The site on this IrrE N-terminal-like domain-containing protein posed a problem of mixed charge. Acidic and basic side chains lay close together across its helices and loops, interspersed with amides and a few hydrophobic groups. The binder, an antibody Fv, had to complement that patchwork without crowding it or burying charges that had no partner.

Target sequence: MKIPNKVKVGAIDYDVEMKPFIEANGSRNYQGACEYTKTEISILEDISEERKQDTFIHELTHAIFYEAGFEDQDEDVINRIGKVLHQVIEDNDFK

Starting Fv: VH: EVQLEQSGAELMKPGASVKISCKATGYDIKIFYTEWIKQRPGHSLEWIGEINLHMGLTYYNEKVKGKVTFTADASSNTAYMQLSSLTSEDSAVYYCARGNGALEYWGQGTTLTVSS VL: DIELTQSPATLSVTPGDSVSLSCRASQSIERHLHWYQQKSHESPRLLIKYATTLESGIPSRFSGSGSGTDFTLSINSVETEDFGVYFCQQSKHLPFTFGGGTKLDIK

Predicted starting complex, target first:
Amino acid sequence: MKIPNKVKVGAIDYDVEMKPFIEANGSRNYQGACEYTKTEISILEDISEERKQDTFIHELTHAIFYEAGFEDQDEDVINRIGKVLHQVIEDNDFK
Amino acid sequence: EVQLEQSGAELMKPGASVKISCKATGYDIKIFYTEWIKQRPGHSLEWIGEINLHMGLTYYNEKVKGKVTFTADASSNTAYMQLSSLTSEDSAVYYCARGNGALEYWGQGTTLTVSS
Amino acid sequence: DIELTQSPATLSVTPGDSVSLSCRASQSIERHLHWYQQKSHESPRLLIKYATTLESGIPSRFSGSGSGTDFTLSINSVETEDFGVYFCQQSKHLPFTFGGGTKLDIK
């Protein structure tokens, strides 16, 4: 899967950026983030290509839930749906 | 300070199972990948795989598919690797490590001896 | 899997010598190559990350160079505490892979 530099989620365009570090909840140790108010998905640049793909899908799943109106999101649900979403994208061709 | 402390050496018989622990201090194992590495005597290092609790992800090297299972316990800040159906080929030192690509922190290693 | 080939397999030197260790990747890994030192009965120790970046606490006599497929670890004026085995490792793609190692012996 190729990670785009921009993805449209509902009516919102999210920027997808590779960063040298990502800070969330006062910590610099995250490998990805989805910032709804900035419409930004961030991915740590130093991780493997496979981790970048997993990280992108995880954060995209957060964005999809948020833009669908689910502001109170469960990480277990995000992880489960994200895994299947990644598989669907990898195993199928979409125009 | 970041430290990884592994469980002690194990002497096992063929066919048994063993669980090696890796306790982290100085960081939350939930948000980092924990790497597992095997080293047989006189050989190079072999990556076994990794686990990340936050992402709900595990990766296993194809060479160990069906042999190993990774788990982790966020409340004790400890990662685990279970090896099943042990053979003499499993005799090695096993390391846990942490890093985003470069493995910056390593456990002290756990020696597993499988005696036939 | 990305194969890493290290050469030479063994290098015997006198303290004070300067040496270079080679690691070659089977395909481009850009700068996603790391170097480790392992002494007898110890865990590996990260020396150089991302081809050229010296890890904190590592003596400046160690340096790394290269990108793509050809990488070099250099030790300027080897000291007695430097002998051991040196491994390269790539993190561009899973599975992570290691080279076969170069043993640095004191002559």
């Amino acid at each position: 899967m190729k990670i785009p530099n921009k993805v449209k989620v509902g009516a919102i365009d999210y920027d997808v950026e590779m960063k040298p570090f990502i800070e969330a909840n006062g910590s610099r140790n995250y490998q990805g983030a989805c910032e709804y108010t900035k419409t930004e998905i961030s991915i740590l640049e130093d991780i493997s290509e496979e981790r970048k793909q997993d990280t992108f899908i995880h954060e995209l799943t957060h964005a999809i839930f948020y833009e669908a109106g689910f502001e109170d999101q469960d990480e277990d649900v995000i992880n489960r749906i994200g895994k299947v979403l990644h598989q669907v994208i990898e195993d199928n061709d979409f125009k | 300070e970041v430290q990884l402390e592994q469980s002690g050496a194990e002497l096992m018989k063929p066919g048994a199972s063993v669980k090696i622990s890796c306790k982290a201090t100085g960081y939350d194992i939930k948000i980092f990948y924990t790497e597992w590495i095997k080293q047989r005597p006189g050989h190079s290092l072999e990556w076994i795989g990794e686990i990340n609790l936050h992402m709900g992800l595990t990766y296993y090297n194809e060479k160990v598919k069906g042999k190993v299972t990774f788990t982790a316990d966020a409340s004790s800040n400890t990662a685990y690797m279970q090896l099943s159906s042990l053979t003499s080929e499993d005799s090695a030192v096993y390391y846990c490590a942490r890093g985003n690509g470069a493995l910056e922190y390593w456990g002290q290693g756990t020696t597993l001896t499988v005696s036939s | 899997d990305i194969e890493l080939t290290q050469s030479p397999a063994t290098l015997s030197v006198t303290p004070g010598d300067s040496v270079s260790l080679s690691c070659r990747a089977s395909q481009s890994i850009e700068r996603h190559l790391h170097w480790y030192q392992q002494k007898s009965h110890e865990s590996p120790r990260l020396l150089i990350k991302y081809a050229t970046t010296l890890e904190s606490g590592i003596p400046s006599r160690f340096s790394g160079s290269g990108s793509g497929t050809d990488f070099t670890l250099s030790i300027n004026s080897v000291e007695t505490e430097d002998f051991g085995v040196y491994f390269c490792q790539q993190s561009k793609h899973l599975p992570f892979t290691f080279g076969g190692g170069t043993k640095l012996d004191i002559k």

Residues are numbered sequentially along each chain, not by an antibody convention. All structures and outcomes were computed, not measured. Each candidate was built on the best design so far, the baseline, and compared with it.

## Candidate 1

Heavy-chain I31L was paired with light-chain L94Y. Ile31 had rested against target Asn29 and Tyr30, while Leu94 lay against target Ser48 and Glu50, hydrogen-bonding to the latter through its backbone. For this variant, the interface was predicted to bind far worse. No reliable pose emerged, so there were no new contacts to inspect, and neither replacement could be singled out.

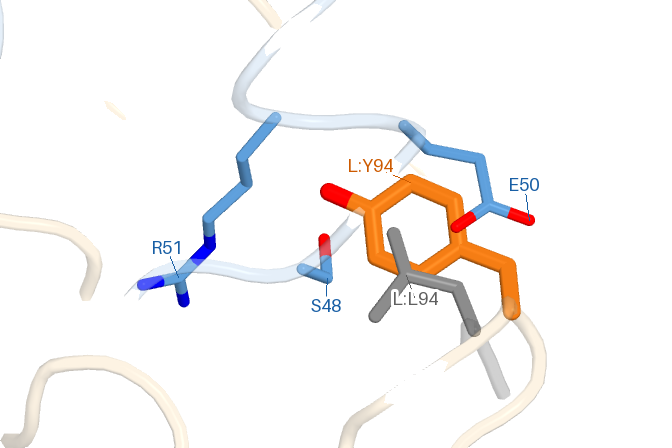
Light-chain L94Y near target Ser48, Glu50 and Arg51, with the old side chain gray, the new one orange and target residues blue. Only one of the repeated predictions is pictured each time, with dashes for its possible hydrogen bonds; the text counts only contacts that most of the models share.

## Candidate 2

The heavy chain received Y33S, G99N and N100W. Tyr33 had covered target Gln31 and Arg51, and Gly99 only grazed Arg51. Asn100 had touched target Leu44 and Ile47, with hydrogen bonds to Gln31 and, from its backbone, to Arg51.

Under these replacements, the modelled interface became weaker. Ser33 hydrogen-bonded to Arg51, but Asn99 found no steady partner. Trp100 spread over target Asn29, Tyr30, Gln31 and Leu44 without the old hydrogen bonds. Losing both the aromatic cover and the backbone bond at Arg51 may have outweighed the added surface.

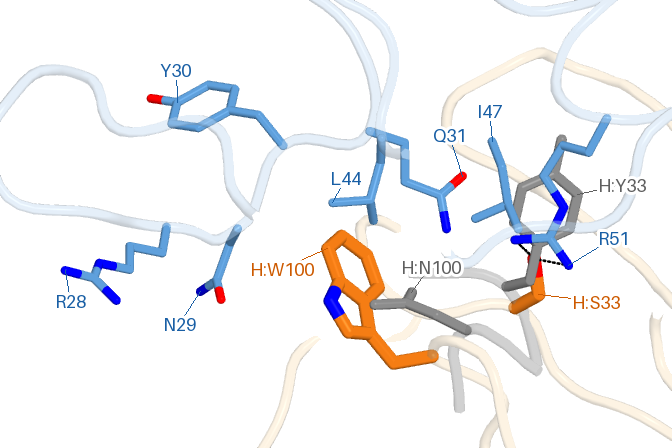
Heavy-chain N100W and Y33S with target Asn29, Tyr30, Gln31, Leu44 and Arg51.

## Candidate 3

Heavy-chain G56R and N100Y came with light-chain L94F. Gly56 had offered a backbone hydrogen bond to target Lys83, and Asn100 and Leu94 still had their starting contacts. In the prediction, binding deteriorated.

Arg56 formed a salt bridge with target Asp76 but approached the like charge of Arg80. Tyr100 hydrogen-bonded to the target's Asn29 backbone, and Phe94 kept the leucine's contacts. Hydrogen bonds from heavy-chain Tyr59 to target Asp54 and from light-chain His93 to target Glu50 disappeared. These losses and the repulsion were plausible contributors.

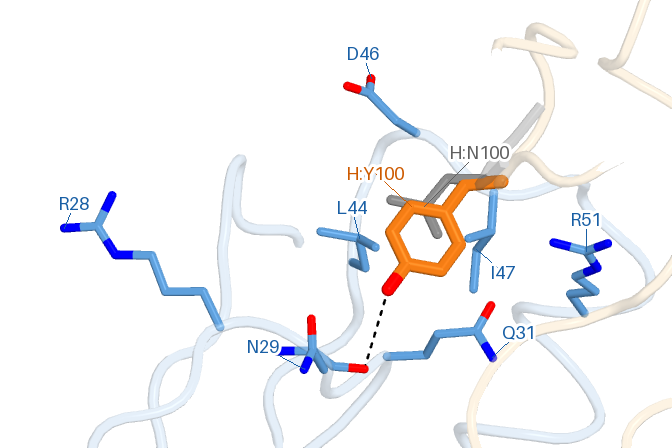
Heavy-chain N100Y with target Asn29, Gln31, Leu44, Ile47 and Arg51.

## Candidate 4

Heavy-chain I31Y and G99N enlarged the isoleucine beside target Asn29 and Tyr30 and the glycine at the edge of Arg51. The upshot was far worse predicted binding, with no dependable pose. Asn99 had been compatible with a pose in candidate 2, which cast some suspicion on the bulky Tyr31, though the accompanying replacements differed.

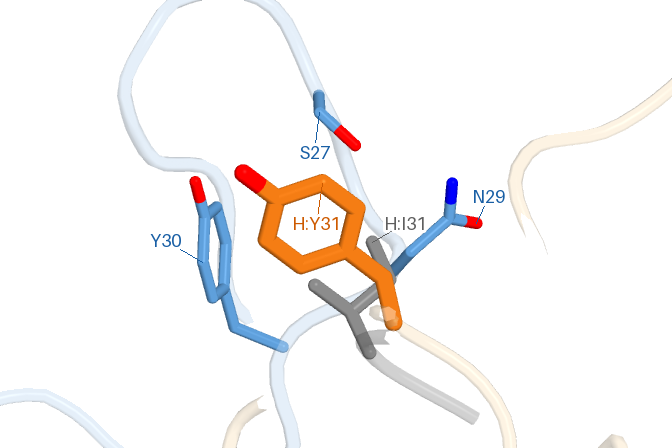
Heavy-chain I31Y near target Ser27, Asn29 and Tyr30.

## Candidate 5

Heavy-chain G56D stood alone, at the glycine whose backbone bonded to target Lys83. The direction of predicted binding was upward, and this became the baseline.

Asp56 preserved the backbone bond, added a salt bridge to Lys83 and leaned against target Asn79, although heavy-chain Ile31 lost touch with target Asn29. A short carboxylate probably suited this basic stretch of helix because it could reach the lysine without displacing the main chain.

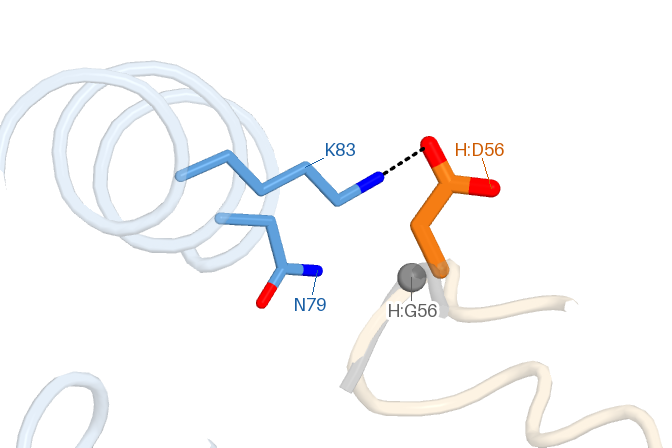
Heavy-chain G56D with target Asn79 and Lys83.

## Candidate 6

Heavy-chain D28N accompanied light-chain S91R and L94G. Asp28 had no steady target contact, Ser91 brushed target Ser48, and Leu94 lay against target Glu50. The predicted affinity trailed the baseline's by a wide margin.

Asn28 remained unengaged, and Gly94 kept the backbone bond to Glu50 but lost the side-chain packing. Arg91 brought positive charge close to target Arg51. Repulsion and lost packing could both have hurt, despite a new backbone bond between heavy-chain Gly101 and target Asp46.

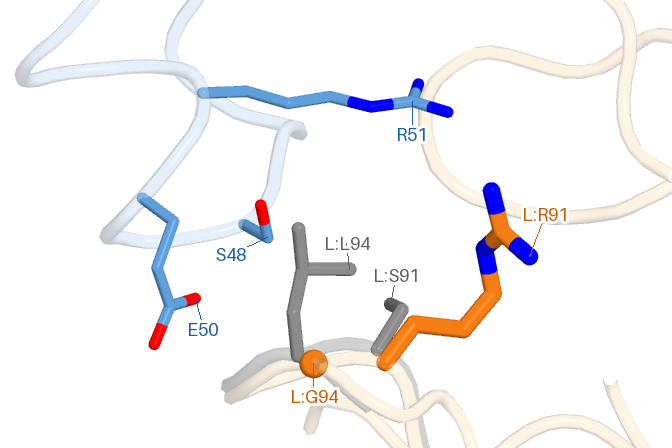
Light-chain L94G and S91R with target Ser48, Glu50 and Arg51.

## Candidate 7

Heavy-chain H54F and N100Q were combined with light-chain H32F. His54 had touched target Glu75 and bonded to Asn79 through its backbone. Asn100 had engaged target Gln31, Leu44, Ile47 and Arg51, and His32 had rested on target Asp46. For this variant, the interface was predicted to bind better, and all three replacements were carried forward.

Phe54 kept the histidine's contacts and also reached target Tyr30. Gln100 retained only Leu44 and the backbone bond to Arg51, while heavy-chain Gly99 lost a backbone bond to that arginine. Phe32 stayed on Asp46, and neighbouring light-chain Arg31 gained salt bridges to target Glu45 and Asp46. Extra aromatic packing and charge pairing may have helped, but no replacement was isolated.

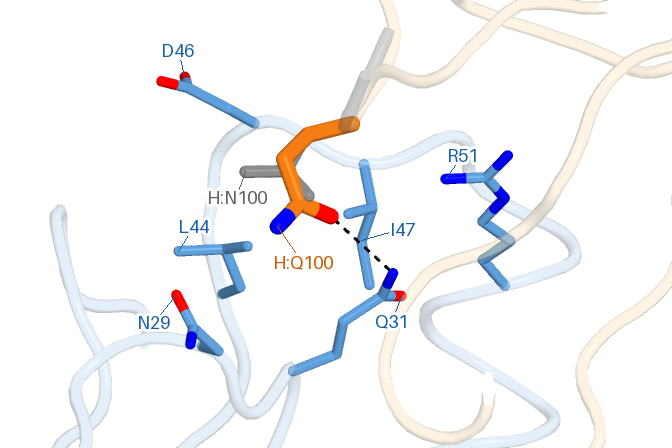
Heavy-chain N100Q with target Gln31, Leu44, Ile47 and Arg51.

## Candidate 8

Heavy-chain I31M put a flexible chain in place of the branched one touching target Asn29 and Tyr30. Under I31M, the modelled interface became neither stronger nor weaker, so the isoleucine stayed. Met31 kept only Tyr30, suggesting that the Asn29 contact contributed little here.

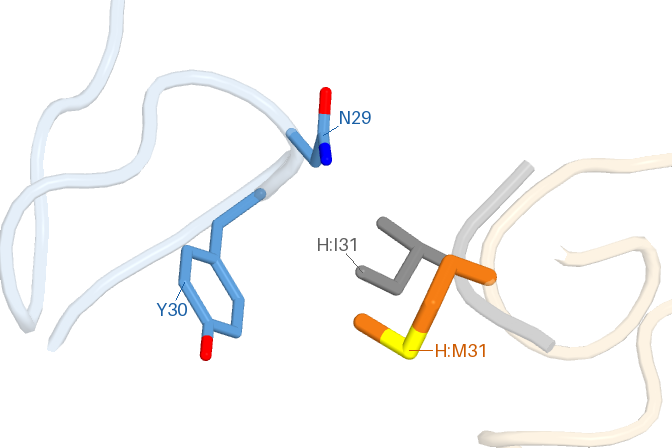
Heavy-chain I31M with target Asn29 and Tyr30.

## Candidate 9

Heavy-chain G99E placed a carboxylate where glycine had skimmed target Arg51. Binding deteriorated sharply in the prediction.

Glu99 did form a salt bridge with Arg51, but heavy-chain Gln100 lost its backbone bond to it. Heavy-chain Met55 and Leu57 also came away from target Asp54 and Lys83, respectively. The arginine was already paired with heavy-chain Glu35 and Glu50, so another acid probably crowded a satisfied site. A shortage of room would also fit the earlier Asn99 results.

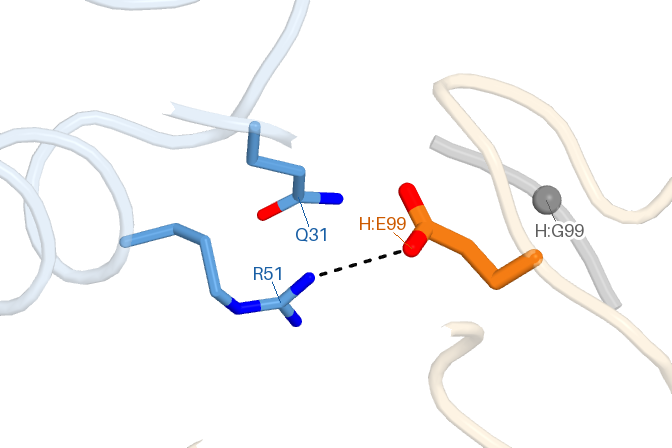
Heavy-chain G99E with target Gln31 and Arg51.

## Candidate 10

Heavy-chain F54Y and Q100N came with light-chain R31N. Phe54 had touched target Tyr30 and Glu75, Gln100 had engaged target Leu44 and Arg51, and Arg31 had paired with target Glu45 and Asp46. Taken together, the replacements gave worse predicted binding.

Tyr54 added a hydrogen bond to Glu75 and Asn100 recovered its bond to target Gln31, but Asn31 made no lasting contact. The new hydrogen bonds may have been poor compensation for leaving that acidic loop without its arginine.

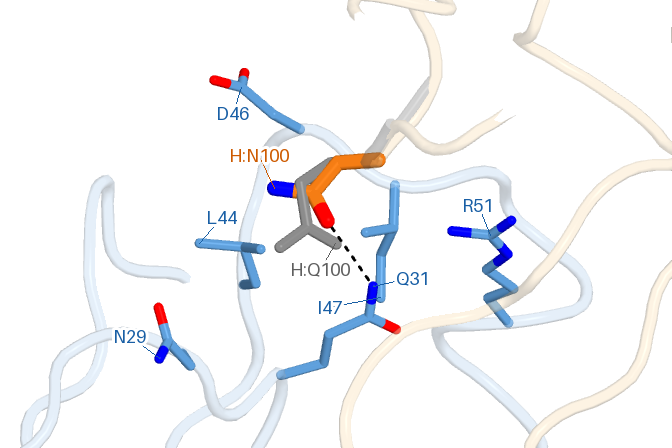
Heavy-chain Q100N with target Gln31, Leu44, Ile47 and Arg51.

## Candidate 11

Heavy-chain F32Y and Y33R were joined by light-chain F32M. In the heavy chain, Phe32 had touched target Asn29, and Tyr33 had covered Gln31 and Arg51. Light-chain Phe32 had lain on target Asp46. The computed direction of binding was downward.

Tyr32 lost steady contact, and Arg33 set its positive charge against Arg51, a likely liability. Met32 reached both Asp46 and Ile47 of the target, but light-chain Arg31 lost its salt bridge to target Glu45.

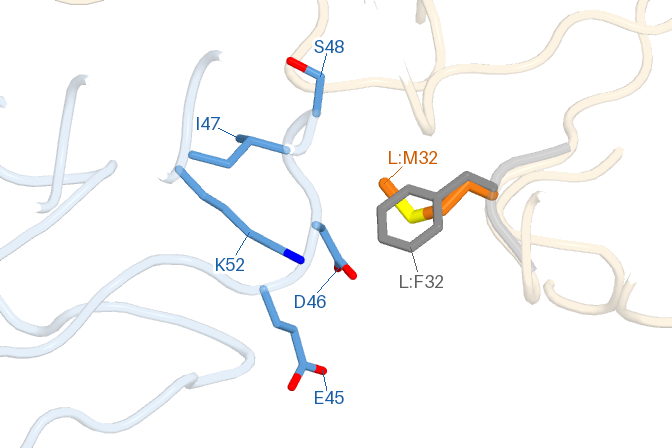
Light-chain F32M with target Glu45, Asp46 and Ile47.

## Candidate 12

Heavy-chain E35D shortened an acid that formed a salt bridge with target Arg51. The predicted affinity roughly equalled the baseline's, and the replacement was not retained.

Asp35 kept the bridge. Heavy-chain Gly99 regained its backbone bond to Arg51, while heavy-chain Met55 left target Asp54. Either length of acid apparently served.

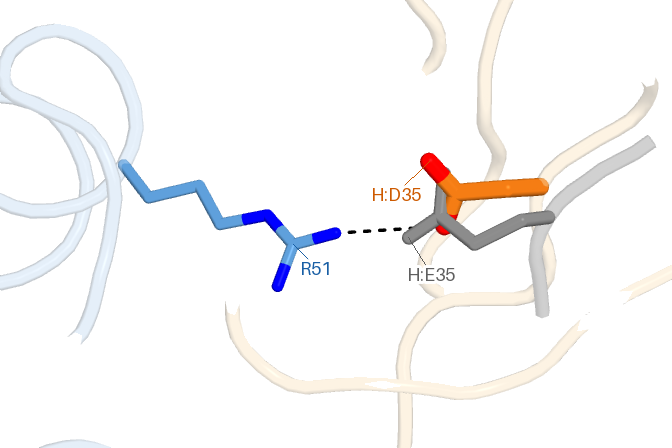
Heavy-chain E35D with target Arg51.

## Candidate 13

Heavy-chain D56S and G101P were combined with light-chain L94P. Asp56 had paired with target Lys83, Gly101 had grazed target Asp46, and Leu94 had made its backbone bond to target Glu50. This variant was predicted to bind far worse, and no trustworthy pose was found.

Serine could not supply a salt bridge, while proline restricts the backbone and lacks an amide hydrogen to donate. Any of these changes might have been responsible.

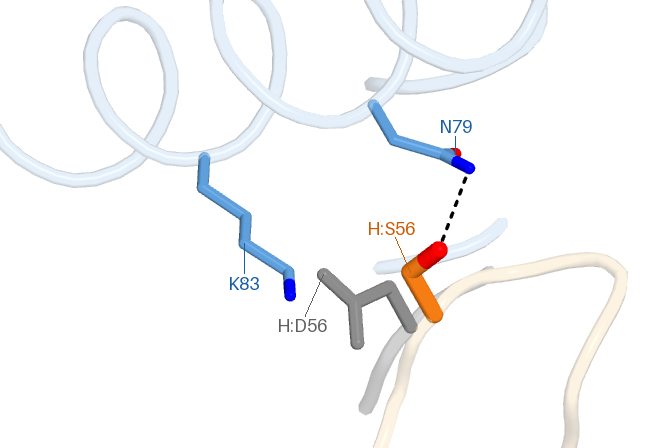
Heavy-chain D56S near target Asn79 and Lys83.

## Candidate 14

Heavy-chain E35D returned, now with heavy-chain A102G. Glu35 had paired with target Arg51, whereas Ala102 had no steady target contact. Under this pair, the modelled interface became stronger, and both replacements entered the baseline.

Asp35 held the salt bridge, and Gly102 remained out of contact. Elsewhere in the heavy chain, Phe32 reached target Tyr30, Met55 exchanged target Asp54 for Gln31, and Gly99 again bonded to Arg51. Since E35D alone had been neutral, A102G was implicated, by itself or in concert with Asp35. Removing a methyl group may have let the loop settle, though its own contacts offered no explanation.

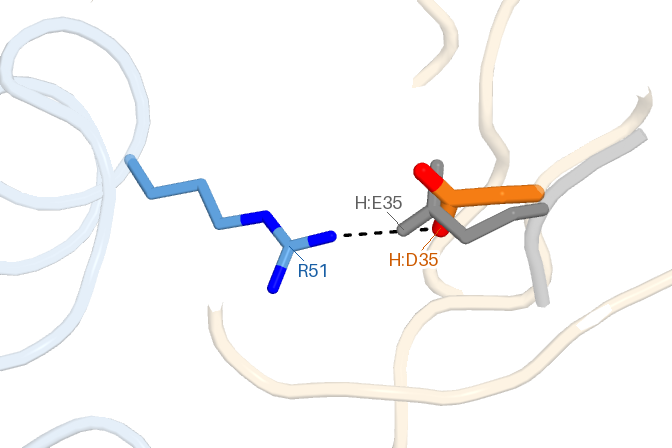
Heavy-chain E35D with target Arg51.

## Candidate 15

Heavy-chain F32L and light-chain Y50G each removed an aromatic ring. Phe32 had rested on target Tyr30, and Tyr50 had lain against target Asp46 while hydrogen-bonding to its backbone. Predicted binding deteriorated.

Leu32 shifted to target Asn29, and Gly50 made no steady contact. Losing the tyrosine's hold on Asp46 was a plausible cost, although it could not be separated from the reshuffling around Asn29 and Tyr30.

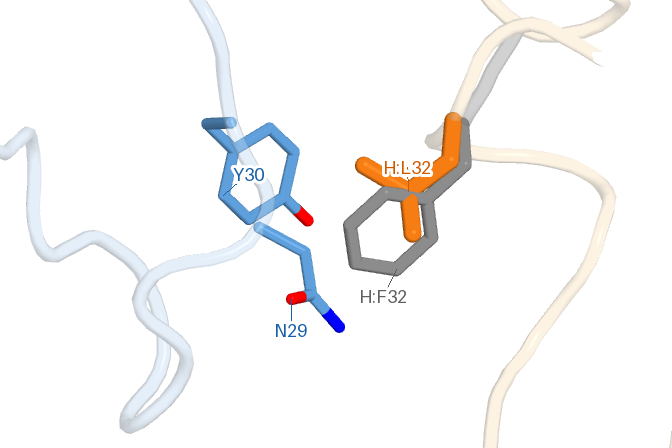
Heavy-chain F32L with target Asn29 and Tyr30.

## Candidate 16

Heavy-chain M55T and D56T altered adjacent residues. Met55 had spanned target Asn29, Gln31 and His58, while Asp56 had engaged target Asn79 and Lys83. The result was worse predicted binding.

Thr55 reached only His58, and Thr56 hardly met Asn79 or Lys83, forfeiting both the salt bridge and the backbone bond. Threonine apparently lacked the reach of one predecessor and the charge of the other.

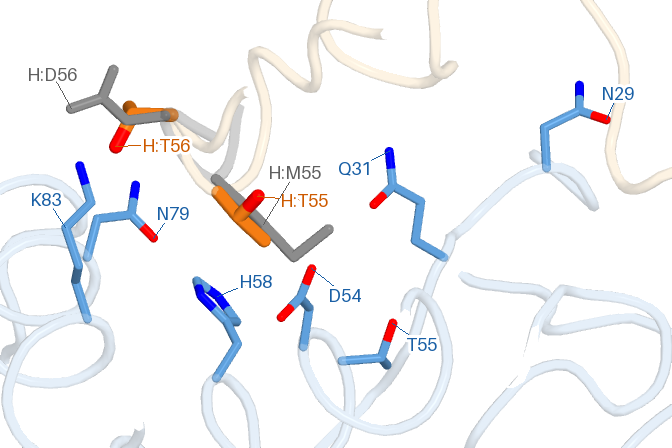
Heavy-chain M55T and D56T with target Asn29, Gln31, His58, Asn79 and Lys83.

## What the predictions favored

The best design was candidate 14, with a confidently modelled interface and far better predicted binding than the start. It carried heavy-chain E35D, H54F, G56D, N100Q and A102G, plus light-chain H32F.

Final Fv: VH: EVQLEQSGAELMKPGASVKISCKATGYDIKIFYTDWIKQRPGHSLEWIGEINLFMDLTYYNEKVKGKVTFTADASSNTAYMQLSSLTSEDSAVYYCARGQGGLEYWGQGTTLTVSS VL: DIELTQSPATLSVTPGDSVSLSCRASQSIERFLHWYQQKSHESPRLLIKYATTLESGIPSRFSGSGSGTDFTLSINSVETEDFGVYFCQQSKHLPFTFGGGTKLDIK

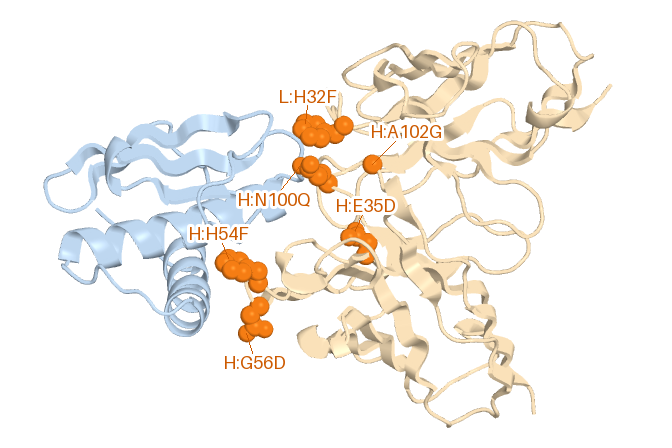
The final complex, with the target pale blue, the binder pale orange and side chains that differ from the start as orange spheres.

The predictions favored enclosing target Arg51 with acids at heavy-chain 35 and 50, aromatic cover from Tyr33, and backbone bonds from Gly99 and Gln100. A small residue at 99 appeared important, and glycine at 102 helped alongside Asp35. The clearest isolated gain came from heavy-chain Asp56 opposite target Lys83.

Around these charges, the favored design used hydrophobic heavy-chain residues: Ile31 or Met31 and Phe32 against target Tyr30, Phe54 near Asn29 and Glu75, and Met55 reaching His58. The light chain served the acidic stretch, with Arg31, Phe32 and Tyr50 at target Asp46, and Lys92, His93 and Leu94 along target Ser48 to Glu50.

The predictions disfavored another acid at heavy-chain 99. Less certainly, because the replacements came in groups, they disfavored arginine near target Arg51 or Arg80, large rings at heavy-chain 31 or 100, proline in the contact loops, and stripping away the side chains that held target Asp46 and Glu50.